# Designing a minibinder against the repressor AllR

This site on AllR, an HTH-type transcriptional repressor from Pseudomonadota, mixes hydrophobic side chains with charged ones. A binder has to cover the first kind without leaving the second buried and unpaired.

Target sequence: MGYRALGYSMTAKATSSIQVIARLSRLLDAIAAHDEPVSLKILASATGLHPSTAFRILASLIEHDLVERGVNGRYRLGVKLLRLGDRVRSQTGFQREARPLVERLRNPASEPGRTR

Starting minibinder, 94 residues: NEENDEFLNPVELLQTASALAKSVFDNLDRIEELAALVAAGGSEANRAEIRRLVAISRRLQRRAHRLVERMDDSDEKEVLRQVLAGAKKELDAN

The two are predicted to dock like this:
Amino acid sequence: MGYRALGYSMTAKATSSIQVIARLSRLLDAIAAHDEPVSLKILASATGLHPSTAFRILASLIEHDLVERGVNGRYRLGVKLLRLGDRVRSQTGFQREARPLVERLRNPASEPGRTR
Amino acid sequence: NEENDEFLNPVELLQTASALAKSVFDNLDRIEELAALVAAGGSEANRAEIRRLVAISRRLQRRAHRLVERMDDSDEKEVLRQVLAGAKKELDAN
């Protein structure tokens, strides 16, 4: 009784927890690969996940604002990813200092007038 | 509550069935936690709570299924049927 139930439950749960990180990554990638919000059917097919498994992971991603679900039941990337991406850009500084310079090079004649 | 179900519009059908499915899976997670405690020498209180959660979740799953069957034919209806069949299979294993 205890050995079988404990071993099954603990082993299956631990394996599922490790795998869930890989699965959520694949789901985020699959959503990002589409220009429009994506159905559960497409996401399950693209990731090879059973619809119940994909639904469960997506529900958790929604709770954490990593995914958003529209009223039509379709999924898109969530606002938390933008916030995280902004922090990555801020920490590296790789885009912040270059963008104003690029705009000046594109429109050199307008820069003196705009500072006024 | 189930009495308001008859007034749900198509958007509400999808959202309510999805929310009920999520609740069932949250309960299944809790059932797994309790089952581990029972296996480790748990009490009758833990066993009773498992039975309560299974009973509640079966009612939620059946309610969600009825709402999905009222939906217009769509990819969303088809995959929600599969989601709820998966939930039922897990509940039946408990």

The binder meets the site with its second and fourth helices. All structures and binding outcomes here come from computation, and none has been measured. Every substitution is in the binder, and each design is built on and compared with the best so far, called the reference.

## 1. What happens with Asp29 to Tyr and Glu90 to Arg?

Predicted binding is much weaker. Asp29, in helix 2, and Glu90, in helix 4, both form salt bridges with target Arg56 in the reference. The variant has no reliable placement on the target, plausibly because one acid becomes neutral and the other takes on a repelling charge.

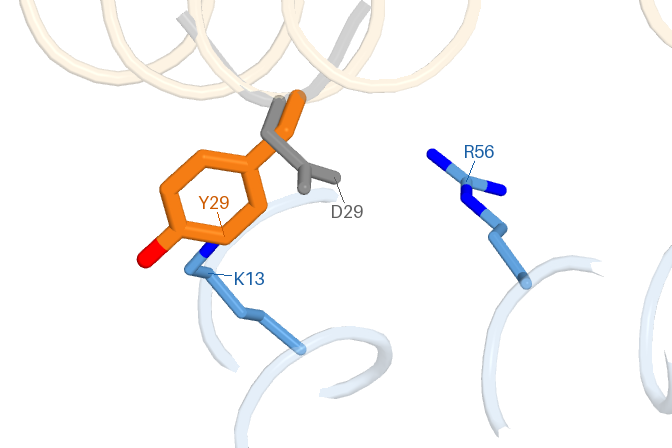
Asp29 to Tyr, overlaid on the reference pose near target Lys13 and Arg56, with the old side chain gray, the new one orange and target residues blue. These views use one predicted model apiece and draw its polar contacts as dashes; a bond that most other predictions lack is treated as absent in the text.

## 2. How does Leu14 to Phe fare with Ala87 to Thr?

Predicted binding is reduced. Leu14 rests against target Asn72 in a loop, whereas Phe lies against target Arg69 and Gly73. The hydrogen bond to that arginine passes from binder Ser18 to Gln15, suggesting that the ring rearranges this edge. Ala87 grazes target Ser52, and Thr makes no lasting contact.

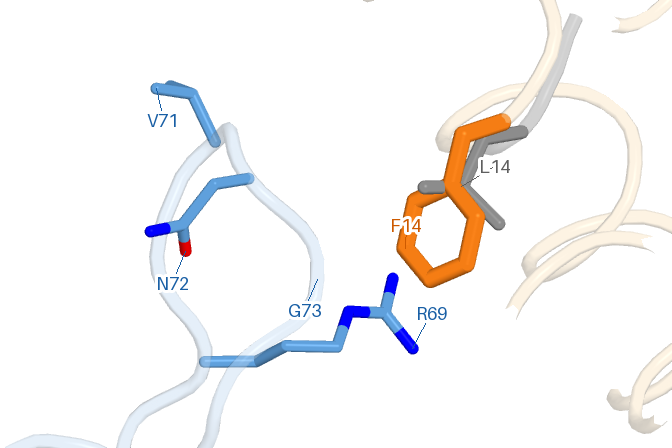
Leu14 to Phe with target Arg69, Val71, Asn72 and Gly73.

## 3. What follows from Ser18 to Leu and Lys22 to Glu?

The pair is predicted to be very damaging. In the reference, Ser18 touches target Phe55 and hydrogen-bonds to target Arg69, while Lys22 lies over target Ala59 and pairs with target Glu63. The new pose is uncertain, but Leu cannot make that hydrogen bond, and Glu would set acid against acid.

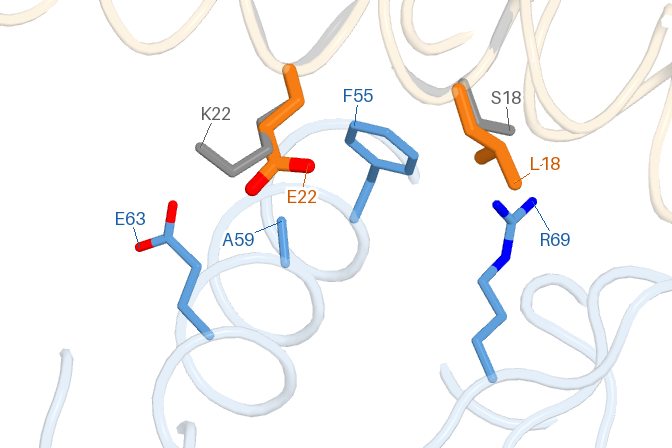
Ser18 to Leu and Lys22 to Glu on the reference pose, with target Phe55, Ala59, Glu63 and Arg69.

## 4. What about Ser18 to Glu, Phe25 to Tyr, Glu32 to Val and Glu76 to Lys?

Predicted binding falls sharply, and no dependable pose emerges. The substitutions alter Ser18's hydrogen-bonding group, add a hydroxyl where Phe25 meets target Phe55 and Arg56, and remove the acids that pair with target Lys13 (Glu32) and Arg74 (Glu76). Their effects cannot be separated.

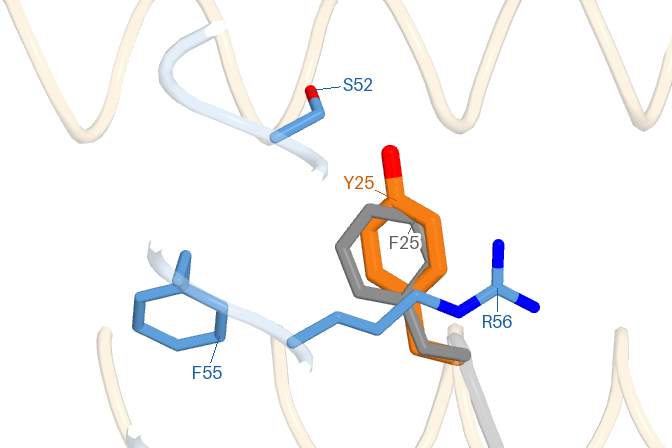
Phe25 to Tyr on the reference pose, with target Ser52, Phe55 and Arg56.

## 5. How do Phe25 to Tyr and Ala87 to Glu combine?

Predicted binding is far weaker, with the docking left unresolved. Phe25 covers target Phe55 and Arg56, and Ala87 just reaches target Ser52. A hydroxyl or carboxylate may be costly to bury here, though either substitution could be responsible.

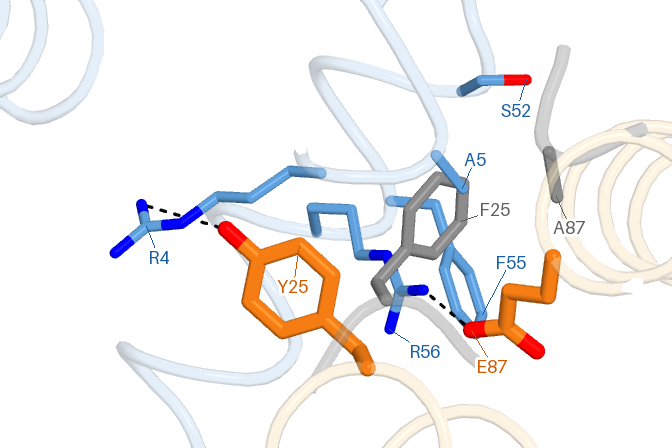
Phe25 to Tyr and Ala87 to Glu with target Arg4, Ala5, Ser52, Phe55 and Arg56.

## 6. What comes of Asp75 to Asn, Glu76 to Lys, Glu78 to Leu and Glu90 to Met?

This set is predicted to be highly damaging. In the reference, these helix 4 acids pair with target Lys41 (Asp75 and Glu78), Arg74 (Glu76) and Arg56 (Glu90). The variant cannot be placed with confidence, probably because so much complementary charge is gone.

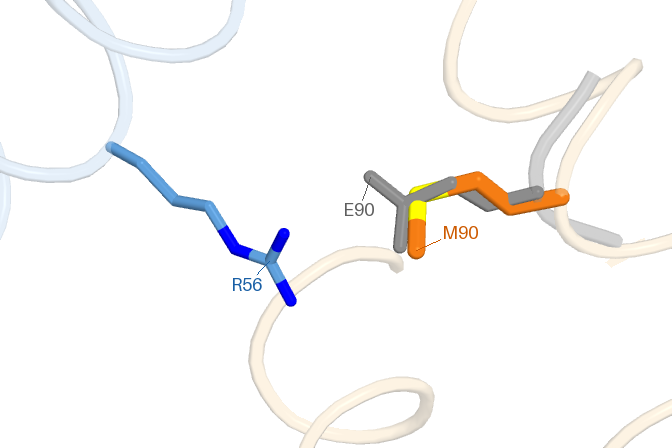
Glu90 to Met on the reference pose, with target Arg56.

## 7. What happens with Gln82 to Leu and Gly86 to Gln?

Predicted binding is improved, and this design becomes the reference. Leu82 keeps Gln's contact with target Pro51, offering a nonpolar partner for the ring. Gln86 settles against target Ser52, which Gly hardly reaches. Added packing may outweigh the loss of binder Val83's backbone hydrogen bond to that serine, but neither substitution is tested alone.

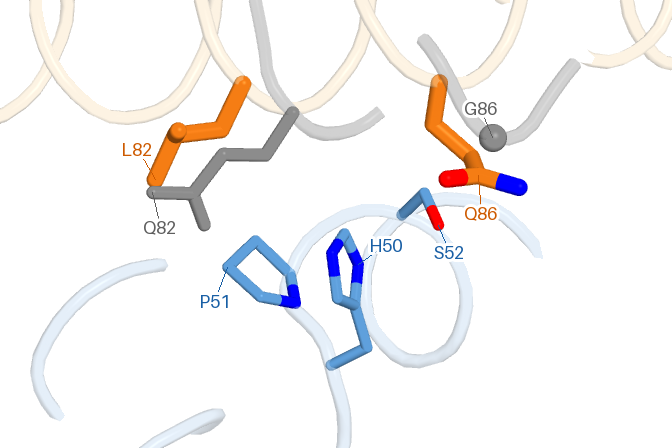
Gln82 to Leu and Gly86 to Gln with target His50, Pro51 and Ser52.

## 8. How does Ala39 to Glu fare with Leu80 to Pro?

Predicted binding is greatly reduced, and the pose is unreliable. Ala39 has no regular contact with the target, and Leu80 only brushes target Phe55. Proline lacks the backbone NH that a helix needs, so distortion of helix 4 is a reasonable guess.

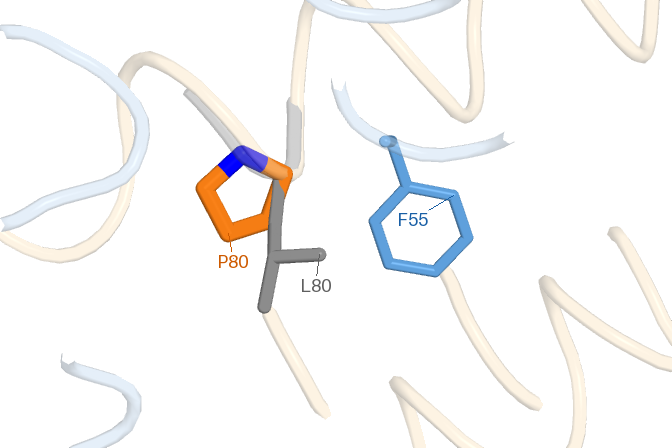
Leu80 to Pro on the reference pose, with target Phe55.

## 9. What does Leu80 to Asn do?

The substitution is predicted to be advantageous and enters the reference. Asn gives up Leu's faint contact with target Phe55, while binder Val79 gains contact with target Pro51 and binder Val83 with target Ser52. Meanwhile binder Leu14 leaves target Asn72, and binder Glu76 and Glu78 lose their salt bridges. Helix 4 may sit differently, but these mixed changes do not clearly explain the gain.

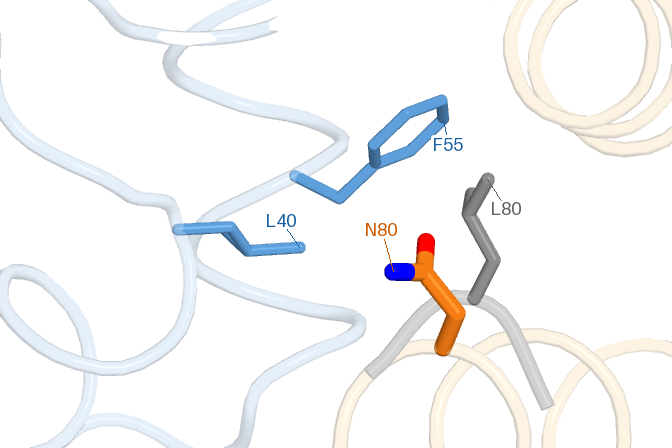
Leu80 to Asn with target Leu40 and Phe55.

## 10. What about Gln15 to Glu, Phe25 to Leu, Glu76 to Tyr and Val83 to Ala?

Predicted binding is much weaker, with no trustworthy pose. Gln15 only skims target Val71, as Glu76 does target Ser39, Leu40 and Lys41. Phe25 and Val83 both press against target Phe55, so shrinking them together may uncover that ring.

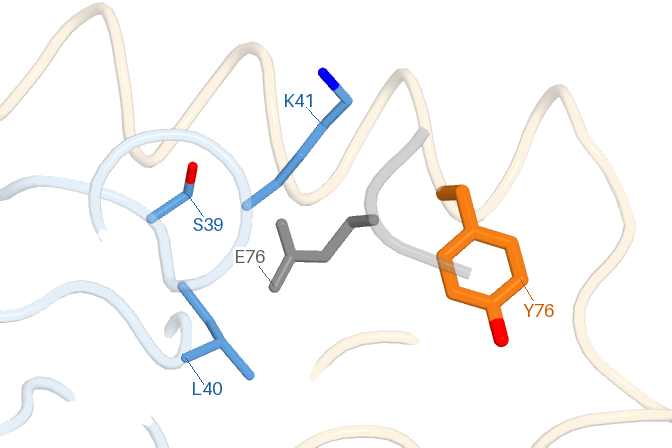
Glu76 to Tyr on the reference pose, with target Ser39, Leu40 and Lys41.

## 11. What follows from Val79 to Lys and Val83 to Asn?

Predicted binding drops steeply, and the binder's position becomes uncertain. Val79 lies against target Leu40, Lys41 and Pro51, and Val83 against target Pro51, Ser52 and Phe55. Polar replacements probably suit this largely hydrophobic patch poorly, and Lys79 could also repel target Lys41.

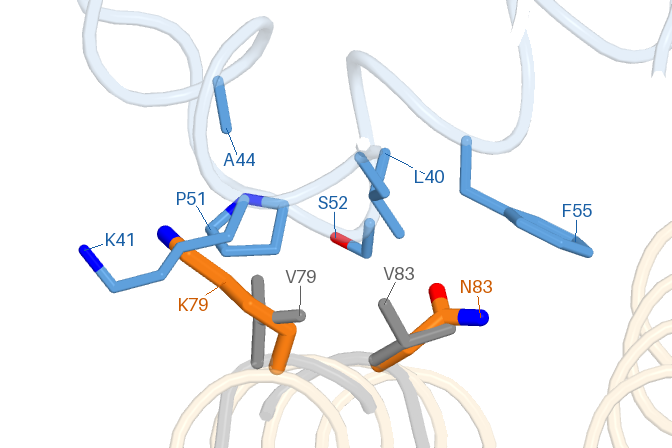
Val79 to Lys and Val83 to Asn on the reference pose, with target Leu40, Lys41, Ala44, Pro51, Ser52 and Phe55.

## 12. What comes of Leu14 to Lys, Gln15 to Asn, Phe25 to Trp and Asp75 to Pro?

The combination is predicted to be severely damaging, and it yields no convincing pose. Leu14 and Gln15 lightly touch the target around its Val71 and Asn72 loop. Trp may crowd the space that Phe25 fills at target Phe55 and Arg56, while Pro removes Asp75's charge pairing with target Lys41.

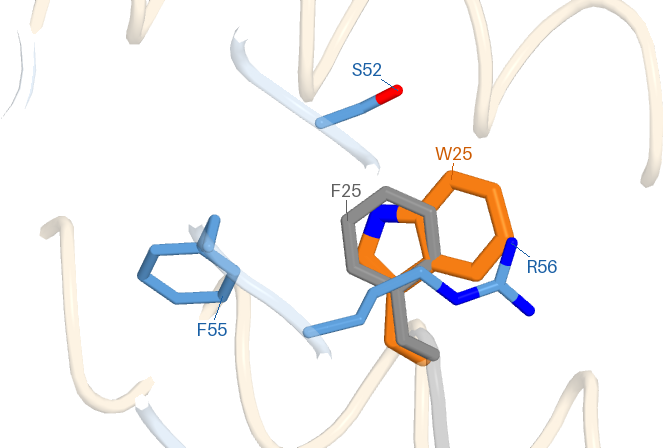
Phe25 to Trp on the reference pose, with target Ser52, Phe55 and Arg56.

## 13. How do Gln15 to Ile and Gln86 to Tyr combine?

Predicted binding is strongly reduced, leaving the docking in doubt. Gln15 has slight contact with target Val71, and Gln86 rests on target Ser52. A rigid ring may fit beside that serine less well than a flexible amide, though Ile15 could also contribute.

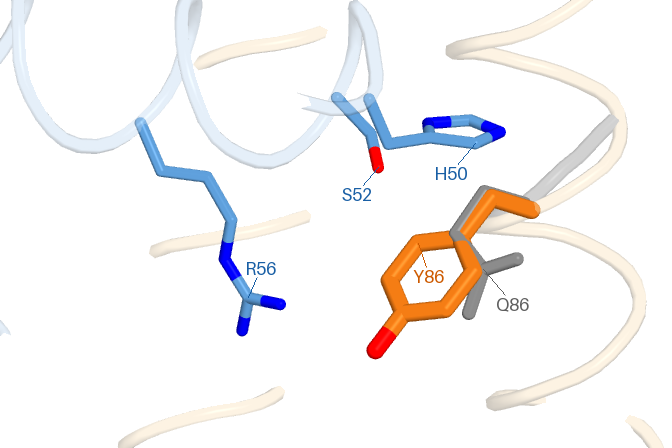
Gln86 to Tyr on the reference pose, with target His50, Ser52 and Arg56.

## 14. What happens with Ser18 to Gln and Glu90 to Asp?

The pair is predicted to be tolerated, with binding about unchanged, so the reference stays. Gln18 keeps Ser's contact with target Phe55 and its hydrogen bond to target Arg69, and also lies against that arginine. The shorter Asp90 loses Glu's salt bridge to target Arg56. A gain and a loss may cancel.

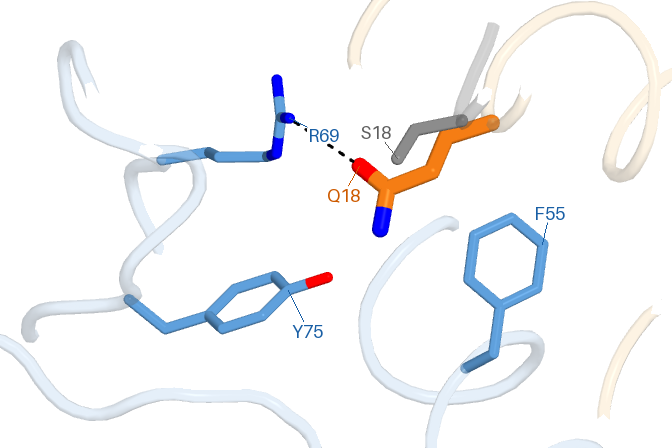
Ser18 to Gln with target Phe55, Arg69 and Tyr75.

## 15. How does Glu76 to Gln fare with Leu82 to Lys?

Predicted binding is far weaker, and no pose is well supported. Glu76 sits loosely beside target Ser39, Leu40 and Lys41, and Leu82 covers target Pro51. Removing an acid and adding a base may be unfavorable so near the target's lysine.

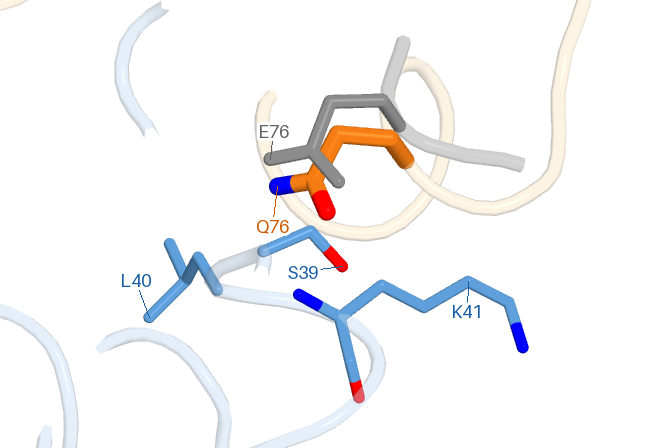
Glu76 to Gln on the reference pose, with target Ser39, Leu40 and Lys41.

## 16. What follows from Ser18 to Gln and Val79 to Leu?

Predicted binding is greatly reduced. Gln18 makes the same contacts as in design 14, which points suspicion at Leu79. It retains Val's contacts with target Lys41 and Pro51 but loses target Leu40, suggesting that shape matters here as well as hydrophobicity.

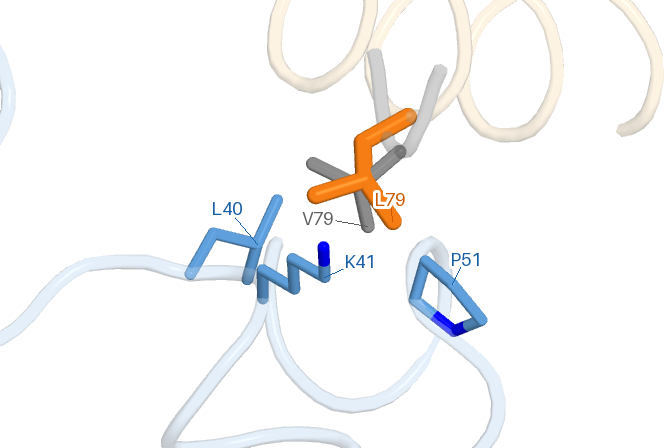
Val79 to Leu with target Leu40, Lys41 and Pro51.

## 17. What about Ser18 to Gln, Glu32 to Asp, Asn80 to Leu and Leu82 to Ala?

Predicted binding is stronger, making this the new reference. Gln18 again adds packing against target Arg69 while keeping the hydrogen bond, and Ala82 still reaches target Pro51. Positions 32 and 80 make no persistent target contact before or after. Binder Leu14 regains target Asn72, and binder Glu78 pairs with target Lys41 again. No single substitution can take the credit.

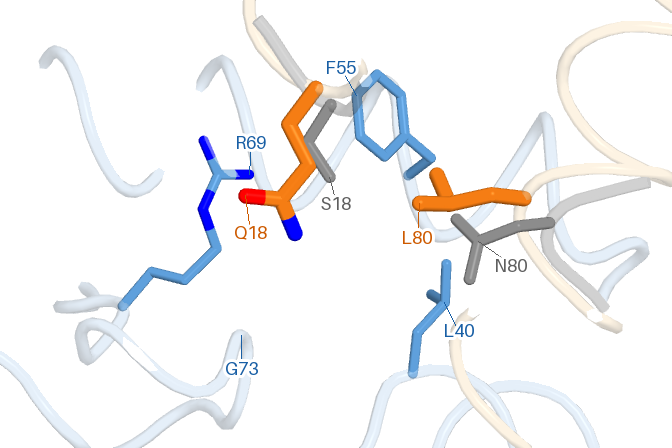
Ser18 to Gln and Asn80 to Leu with target Leu40, Phe55, Arg69 and Gly73.

## 18. How do Leu14 to Tyr and Ala21 to Glu combine?

They are predicted to be very damaging, and the variant finds no reliable pose. Leu14 touches target Asn72, and Ala21 sits against target Phe55. Glu would likely push a charge against that ring, while Tyr may disturb the loop edge, as Phe appears to in design 2.

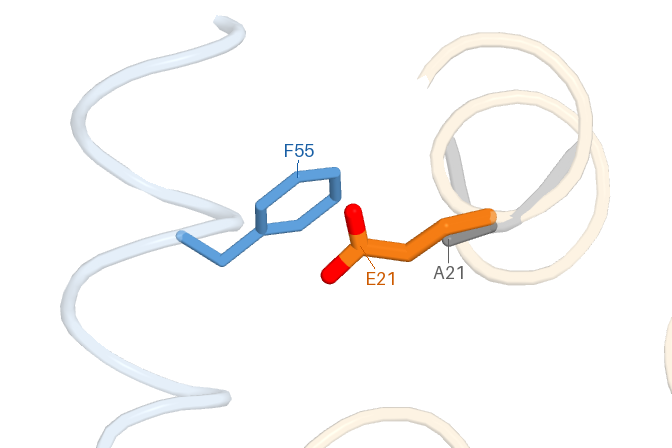
Ala21 to Glu on the reference pose, with target Phe55.

## 19. What comes of Leu28 to Met and Gln86 to Leu?

Predicted binding is much weaker, with the placement uncertain. Leu28 makes no sustained target contact, whereas Gln86 lies against target His50 and Ser52. These polar neighbors may prefer an amide to a hydrocarbon, although an effect of Met28 on the fold cannot be excluded.

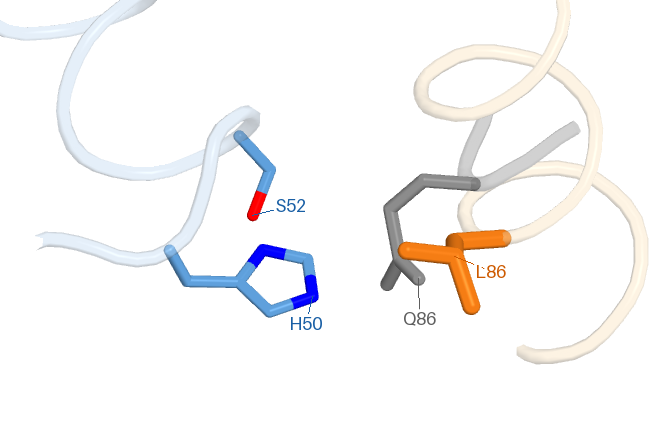
Gln86 to Leu with target His50 and Ser52.

## What this target wants from a binder

Design 17 is the best overall, with a confidently modelled interface and far stronger predicted binding than the start. It carries Ser18 to Gln, Glu32 to Asp, Gln82 to Ala and Gly86 to Gln, and position 80 is back to Leu.

Final sequence: NEENDEFLNPVELLQTAQALAKSVFDNLDRIDELAALVAAGGSEANRAEIRRLVAISRRLQRRAHRLVERMDDSDEKEVLRAVLAQAKKELDAN

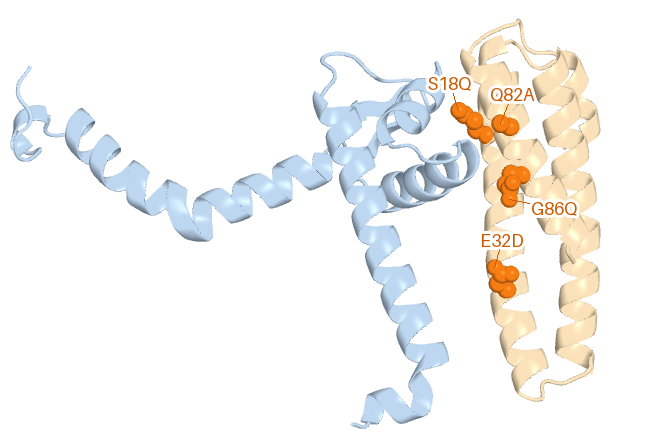
The final complex, with the target pale blue, the binder pale orange and side chains that differ from the start as orange spheres.

The predictions favor a nonpolar center, with binder Ala21, Phe25 and Val83 around target Phe55, Val79 against target Leu40, and Ala or Leu at 82 over target Pro51. Binder Val11 and Leu14 cover the target's Val71 and Asn72 loop.

Around that center, they favor matched polar groups. Binder Gln18 hydrogen-bonds to target Arg69, and Gln86 lies beside target His50 and Ser52. Binder Lys22 pairs with target Glu63, Asp29 and Glu90 with target Arg56, and Asp75 and Glu78 with target Lys41.

They argue against reversing those charges, putting polar groups into the center, replacing Phe25 or Val79, placing rings at 14 or 86, and introducing proline into helix 4. Most of these warnings come from combined substitutions, so they are less certain for any single position.